# Side-chain replacements in a nanobody against a Bacteroidota T9SS sorting domain

The target is a T9SS type A sorting domain-containing protein from Bacteroidota, possibly a single domain of it.

Target sequence: MVKLKDKDKEEKARIDLEAVPNPTEYFTNVIVSFDYSKGTATLYDLSGRTISRTEIKGEKTIPVDLTNLPTGIYVVEIKTDTETGGVKVIKK

Starting nanobody, numbered sequentially along the chain: QVQLQESGGGLVQAGGSLRLSCAASGSISRLGFMGWYRQAPGKEREQVAGINEFGGATYADSVKGRFTISRDNDTVYLQMNSLKPEDTAVYYCAASRAVFAYDEGEYDYWGQGTQVTVSS

Here is the predicted structure of the unmutated complex.
């Protein structure tokens, strides 16, 4: 049995994101497991350069296009009014 | 509430090395980006280095090649080699829930600082 109401807020901050397919040759879908009303999805390279940024408004499946990017490791940040998190995406 | 505690500061001769540590407490398991700022007397606080949970790291130009940031969960380390008197400052650990943070306003938590003094 998991903890009381205060711990529910702390566990929301621990939500993992998934990206499928990963690795990818073209695009991946970032799966958001929590409810939110507004936010952004930002694709970064590992040096911190912003590659793309898209407003999101409650979608649970967020497509991210990596088609024209070099092979490498990227990170998608999901930053919302509820939760903020990131997921590593490997471009083939 | 997350609390950040720096350690490892001290006095060292120029050319020497120090390793700073910063541990987060308060049971937040996912800090997206952690890093170091420094402030010398009479100067503005400046970014030194930062690293996210995926290994993406950034460095100020003035420390590239001499400082290395690393991270194990919510503990961040700064290895400072080839220290110069100009590196003398209070070093502050900072953390953000974002994947990258560049400006001071993007950091959610700050430590109290640890003094690094480099003598010539």
């Amino acid at each position: 049995m998991v903890k009381l109401k205060d711990k529910d807020k702390e566990e929301k901050a621990r939500i993992d994101l998934e990206a499928v397919p990963n690795p990818t040759e073209y695009f991946t879908n970032v799966i958001v497991s929590f409810d939110y009303s507004k936010g952004t999805a930002t694709l970064y390279d590992l040096s911190g350069r912003t590659i793309s940024r898209t407003e999101i408004k409650g979608e649970k499946t967020i497509p991210v296009d990596l088609t024209n990017l070099p092979t490498g490791i990227y990170v998608v940040e999901i930053k919302t009014d509820t939760e903020t998190g990131g997921v590593k995406v490997i471009k083939k | 509430q997350v609390q950040l505690q720096e350690s490892g500061g001290g006095l060292v001769q120029a050319g020497g090395s120090l390793r700073l540590s910063c541990a987060a407490s308060g049971s937040i398991s996912r800090l997206g980006f952690m890093g170091w700022y420094r402030q010398a007397p009479g100067k503005e606080r400046e970014q030194v280095a930062g690293i996210n949970e995926f290994g993406g790291a950034t460095y100020a130009d003035s420390v590239k090649g001499r400082f290395t940031i690393s991270r194990d969960n919510d503990t961040v380390y700064l290895q400072m080699n080839s220290l110069k008197p100009e590196d003398t400052a209070v070093y502050y650990c900072a953390a953000s829930r974002a994947v990258f943070a560049y400006d001071e306003g993007e950091y959610d938590y700050w430590g109290q600082g640890t003094q690094v003094t480099v003598s010539s």

All structures and changes in binding described here come from computation, and none from experiment.

## CDR2, CDR3 and the loop around target Gly48

The first design, Gly56→Arg/Phe100→Met, is predicted to bind far more weakly than the starting nanobody. In that parent sequence, Gly56 of CDR2 only grazes target Leu46, while Phe100 of CDR3 rests against target Tyr44, Leu46, Ser47 and Gly48. The variant cannot be placed reliably on the target, so its contacts are unknown. Methionine may lack the flat face needed to cover this loop, or arginine may crowd the space beside Leu46; the paired replacement does not distinguish the two.

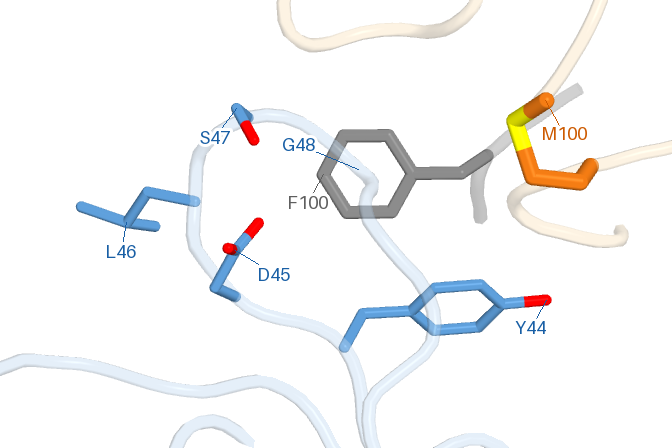
Phe100→Met beside target Tyr44, Asp45, Leu46, Ser47 and Gly48, with the old side chain in gray, the new one in orange and target residues in blue. In every panel, a dashed line is a polar contact in that particular model; only those that persist from model to model count as bonds in the text.

Thr58→Gly/Tyr102→Leu is computed to be unfavorable. Thr58 of CDR2 lies lightly against target Ser47, and Tyr102 of CDR3 both leans on target Gly48 and hydrogen-bonds to its backbone. No dependable binding arrangement emerges for the variant. Leucine has no polar group to supply that bond, and glycine removes a side chain while loosening the backbone, so either replacement could contribute.

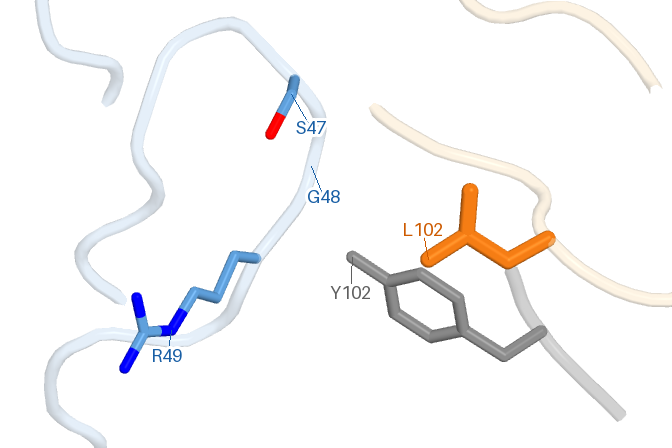
Tyr102→Leu with target Ser47, Gly48 and Arg49.

With Val99→Trp, the modelled interface deteriorates sharply. Val99 in CDR3 sits against Tyr44, Val75 and Glu77, all on target strands, and its backbone forms a hydrogen bond to Glu77. The position of the tryptophan variant is uncertain. A likely inference is that the large indole does not fit where the compact valine does, and displaces the backbone along with its hydrogen bond.

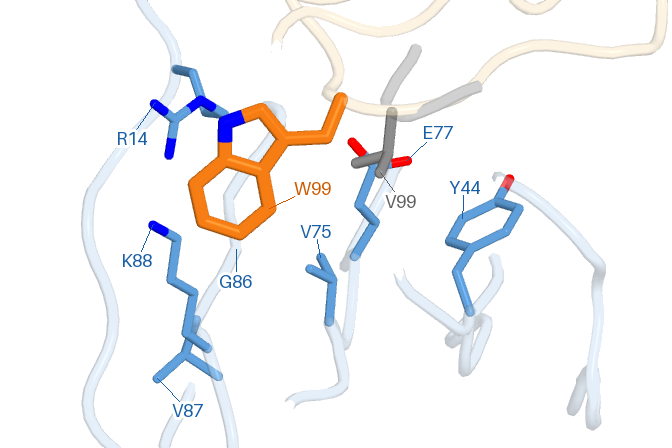
Val99→Trp among target Arg14, Tyr44, Val75, Glu77, Gly86, Val87 and Lys88.

## The nanobody loops along the target strands

The design Ser29→Phe/Phe54→Tyr is predicted to bind more weakly. Ser29 of CDR1 makes only a glancing contact with target Arg14, whereas Phe54 of CDR2 lies across target Val75, Gly86, Val87 and Lys88. The variant yields no trustworthy model of the complex. The tyrosine hydroxyl might be buried without a partner on this largely nonpolar patch, but the added bulk at position 29 is also a possible cause.

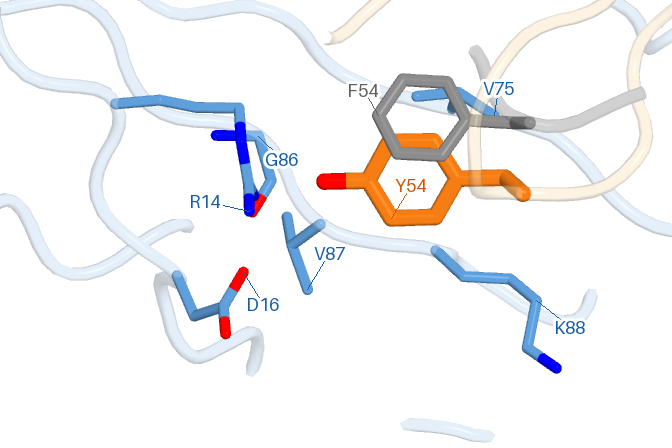
Phe54→Tyr with target Arg14, Asp16, Val75, Gly86, Val87 and Lys88.

Ala98→Pro is computed to be strongly unfavorable. The CDR3 alanine barely reaches target Glu77 and Thr84, so it has little direct contact to lose, yet the proline variant has no well-defined placement. Proline restricts backbone rotation and removes an amide hydrogen, which may distort the loop immediately before nanobody Val99 and Phe100.

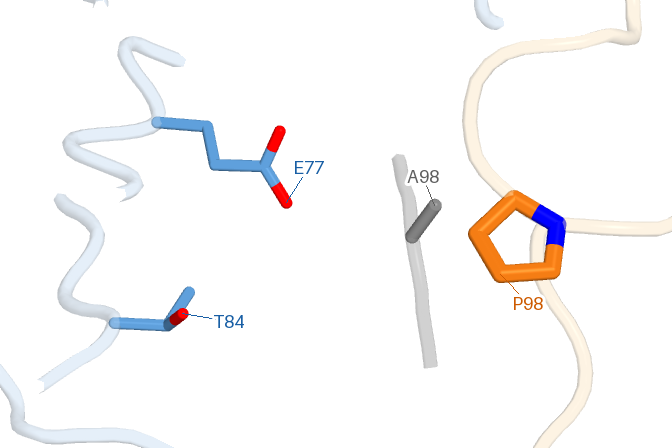
Ala98→Pro near target Glu77 and Thr84.

## Side-chain shape in CDR2 and CDR3

Ala57→Thr leaves predicted binding essentially unchanged. The CDR2 alanine skims target Leu46, and the threonine forms a backbone-to-backbone hydrogen bond with the same residue. Such a bond does not use the threonine side chain, and here it brings no evident gain. The starting nanobody remains the parent sequence.

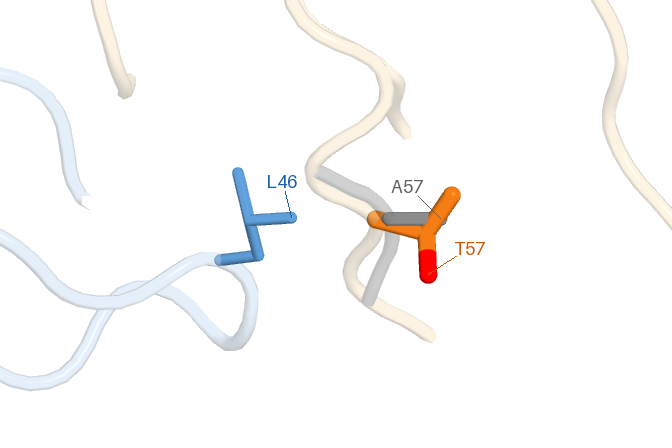
Ala57→Thr next to target Leu46.

The modelled interface deteriorates with Ala98→Ile, though less severely than with proline. The alanine's faint contacts with target Glu77 and Thr84 give way to an arrangement too uncertain to interpret. Isoleucine branches at its β-carbon, directly beside the backbone, and so may share some of proline's tendency to constrain this part of CDR3.

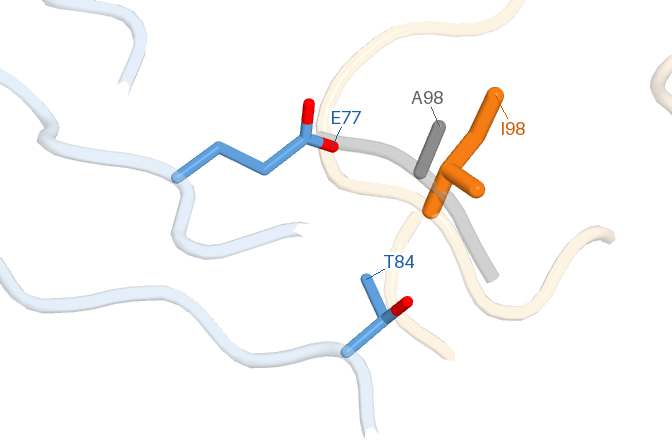
Ala98→Ile near target Glu77 and Thr84.

Phe100→Trp is predicted to weaken binding. The phenyl ring covers target Tyr44 and the Leu46–Gly48 stretch, while the indole variant does not settle into a reliable position. Aromatic character alone therefore seems insufficient, and the size and outline of the ring probably matter as well.

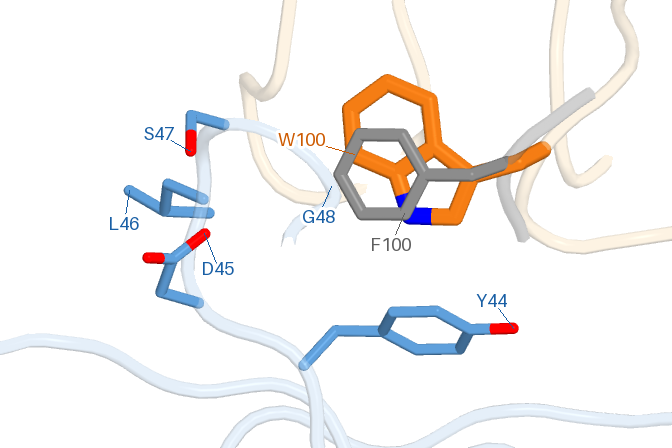
Phe100→Trp against target Tyr44, Asp45, Leu46, Ser47 and Gly48.

## CDR1 and the tip of CDR3

Gly32→Asn is computed to be favorable. The CDR1 glycine has no persistent contact with the target, and the asparagine just reaches the strand residues Gly85 and Gly86. Because these target glycines lack side chains, they may leave room for a small polar group to approach. So light a contact does not fully explain the gain, and reduced flexibility in CDR1 is another possibility. This design becomes the parent sequence.

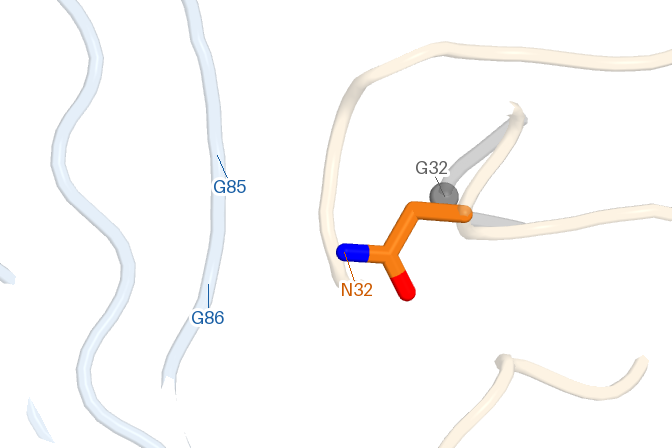
Gly32→Asn beside target Gly85 and Gly86.

On this background, Phe100→Leu is predicted to bind much more weakly. The phenylalanine's packing against target Tyr44, Leu46, Ser47 and Gly48 has no dependable counterpart in the variant, whose placement is unresolved. Leucine is hydrophobic but neither flat nor as broad. Together with the tryptophan design, this suggests that the site selects for the particular shape of a phenyl ring.

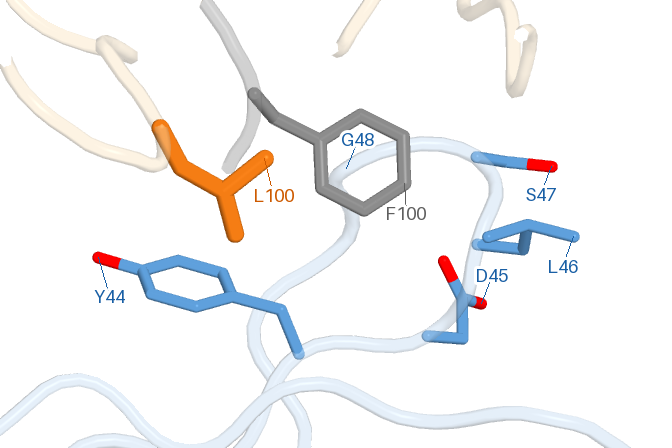
Phe100→Leu with target Tyr44, Asp45, Leu46, Ser47 and Gly48.

Tyr102→Arg is computed to be about neutral. The tyrosine in the parent sequence hydrogen-bonds to the backbone of target Gly48, and arginine does likewise. Both side chains carry a hydrogen-bond donor far from their own backbone, which may be why they can stand in for one another. The tyrosine is retained.

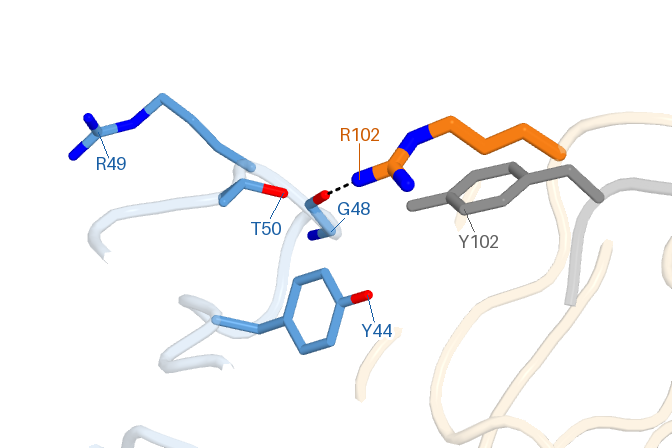
Tyr102→Arg near target Tyr44, Gly48, Arg49 and Thr50.

## CDR3 beside target Glu77 and Lys79

Arg97→Ser/Ala98→Asp makes little difference to predicted binding and is not carried forward. At position 97, serine keeps the marginal contact that arginine has with target Thr84. Asp98 extends beyond the alanine's slight contacts to lie against target Lys79 and form a salt bridge with it, but it also brings its negative charge close to target Glu77. Attraction and repulsion may roughly cancel, although any separate effect of Ser97 is hidden in the pair.

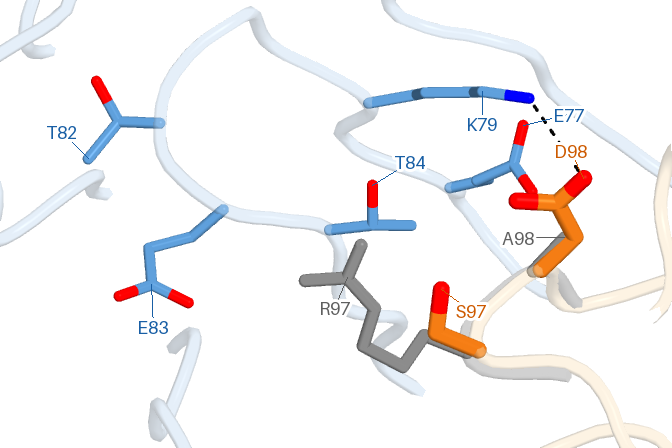
Arg97→Ser/Ala98→Asp with target Glu77, Lys79, Thr82, Glu83 and Thr84.

The modelled interface improves with Ala98→Leu. Where alanine only brushes target Glu77 and Thr84, leucine packs against Lys79, presumably along the hydrocarbon portion of that side chain. It reaches the lysine as aspartate does, but places no charge near Glu77. It also branches one carbon farther out than isoleucine, which may spare the backbone, although isoleucine was tried before Asn32 was present. The gain comes despite the loss of packing between nanobody Arg30 and target Arg14, and Leu98 joins Asn32 in the parent sequence.

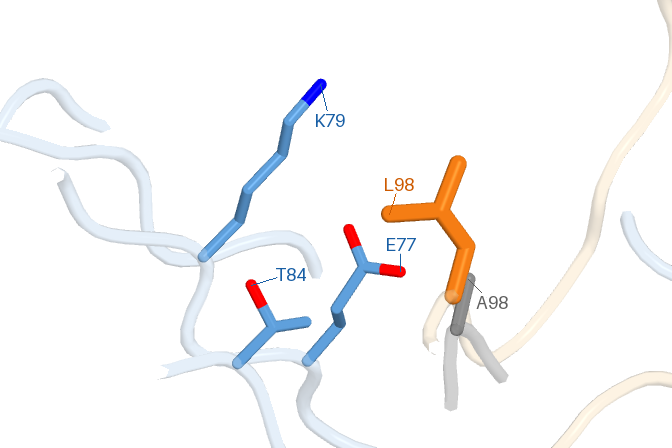
Ala98→Leu with target Glu77, Lys79 and Thr84.

## The Leu46–Gly48 loop and the periphery

Repeated in the presence of Leu98, Phe100→Leu is again computed to be strongly unfavorable. The phenylalanine still lies on target Tyr44 and Leu46–Gly48 in the parent sequence, and the variant again lacks a credible placement. The added packing at target Lys79 apparently cannot compensate for the loss of the ring.

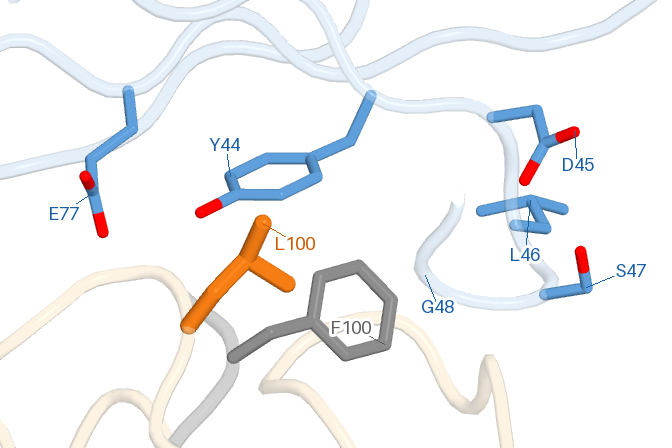
Phe100→Leu, with the variant overlaid on the earlier design's pose, beside target Tyr44, Asp45, Leu46, Ser47, Gly48 and Glu77.

The design Thr58→Ile/Asp103→Ser is predicted to bind more tightly. Ile58 keeps the threonine's light contact with target Ser47 and extends it to Gly48, while CDR3 position 103 has no lasting target contact as either aspartate or serine. A slightly larger nonpolar side chain may cover the target loop better, and removing a charge may affect CDR3 indirectly. These small contact changes do not show which replacement is responsible, and both pass into the parent sequence.

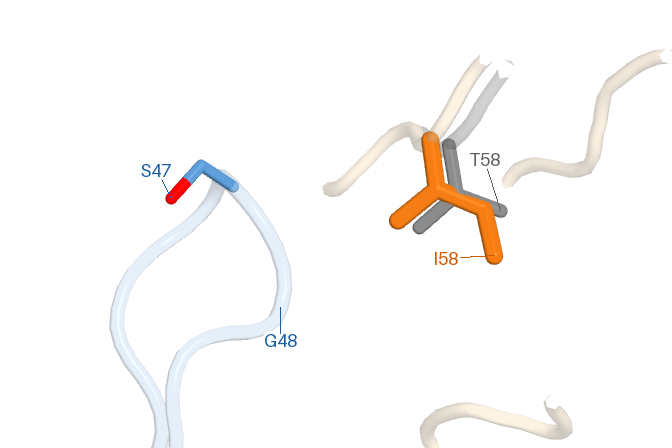
Thr58→Ile beside target Ser47 and Gly48.

With Arg30→Gly/Tyr102→Trp, the modelled interface neither improves nor deteriorates appreciably. Arg30 of CDR1 now forms a salt bridge with target Glu83, which glycine gives up for a faint contact with target Arg14. Trp102 rests on target Gly48 in place of the tyrosine's hydrogen bond. Neither polar interaction appears indispensable, though opposing effects of the two replacements cannot be excluded. The parent sequence stays as it is.

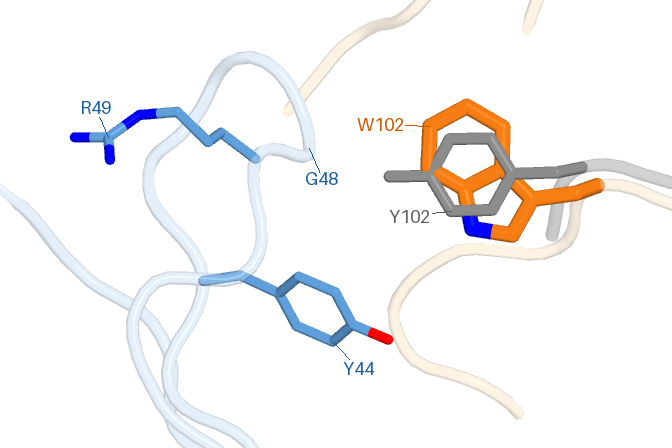
Tyr102→Trp near target Tyr44, Gly48 and Arg49.

Tyr102→Arg, now on the background containing Ile58 and Ser103, once more leaves predicted binding about the same. Arginine reproduces the tyrosine's hydrogen bond to the backbone of target Gly48, and its positive charge offers no apparent advantage. Tyr102 therefore remains.

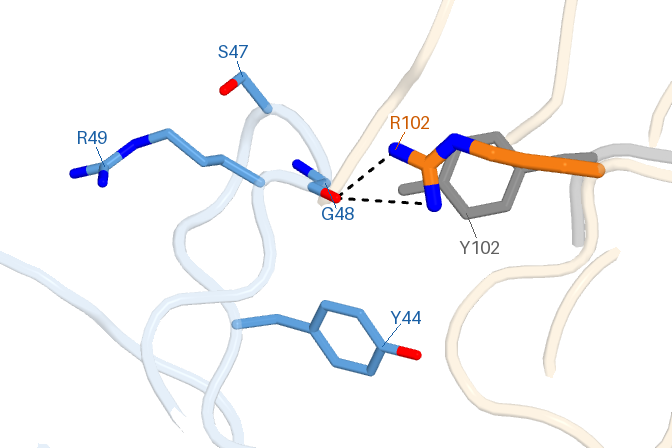
Tyr102→Arg with target Tyr44, Ser47, Gly48 and Arg49.

## The complex and the requirements of the site

The best design overall carries Gly32→Asn/Thr58→Ile/Ala98→Leu/Asp103→Ser. It is predicted to bind far more tightly than the starting nanobody, although its modelled interface is only moderately certain.

Final nanobody: QVQLQESGGGLVQAGGSLRLSCAASGSISRLNFMGWYRQAPGKEREQVAGINEFGGAIYADSVKGRFTISRDNDTVYLQMNSLKPEDTAVYYCAASRLVFAYSEGEYDYWGQGTQVTVSS

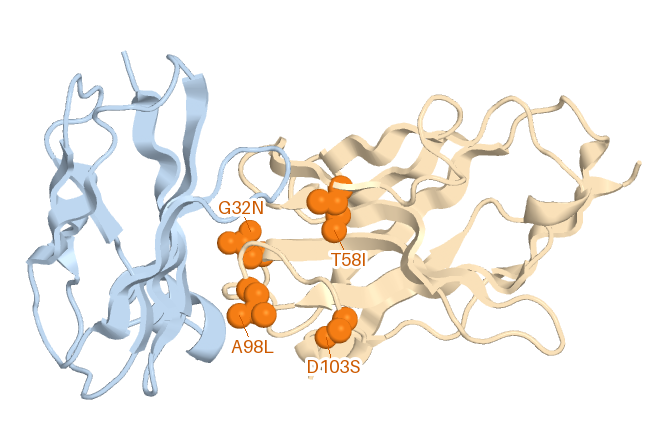
The whole final complex, with the target in pale blue, the nanobody in pale orange and side chains that differ from the start as orange spheres.

In this model, nanobody Phe54, Val99 and Phe100 keep their original contacts, and Leu98 adds packing on target Lys79. Around them, Ser29 lies against target Lys12, Arg30 pairs with target Glu83, and Tyr102 hydrogen-bonds to the Gly48 backbone. Ala57 makes the backbone hydrogen bond to target Leu46, so that bond needs no threonine.

The predictions favor a binder with closely fitted nonpolar side chains at its center: phenylalanine at position 100 over target Tyr44 and Leu46–Gly48, a compact valine at 99 whose backbone can bond to target Glu77, and an uncharged leucine at 98 reaching target Lys79. They also support keeping Phe54 on target Val75 and Gly86–Lys88, although it was never replaced alone. Toward the edges, they favor asparagine at 32, and Ile58 and Ser103 as a pair. Position 102 is more tolerant, accepting a long hydrogen-bond donor or, in one paired design, tryptophan beside target Gly48.

The same predictions argue against tryptophan at 99, leucine or tryptophan at 100, and proline or isoleucine at 98, and they show no benefit from the design that puts an acidic side chain near target Glu77. Arg56 with Met100, Gly58 with Leu102, and Phe29 with Tyr54 are disfavored as combinations, with their individual effects unresolved.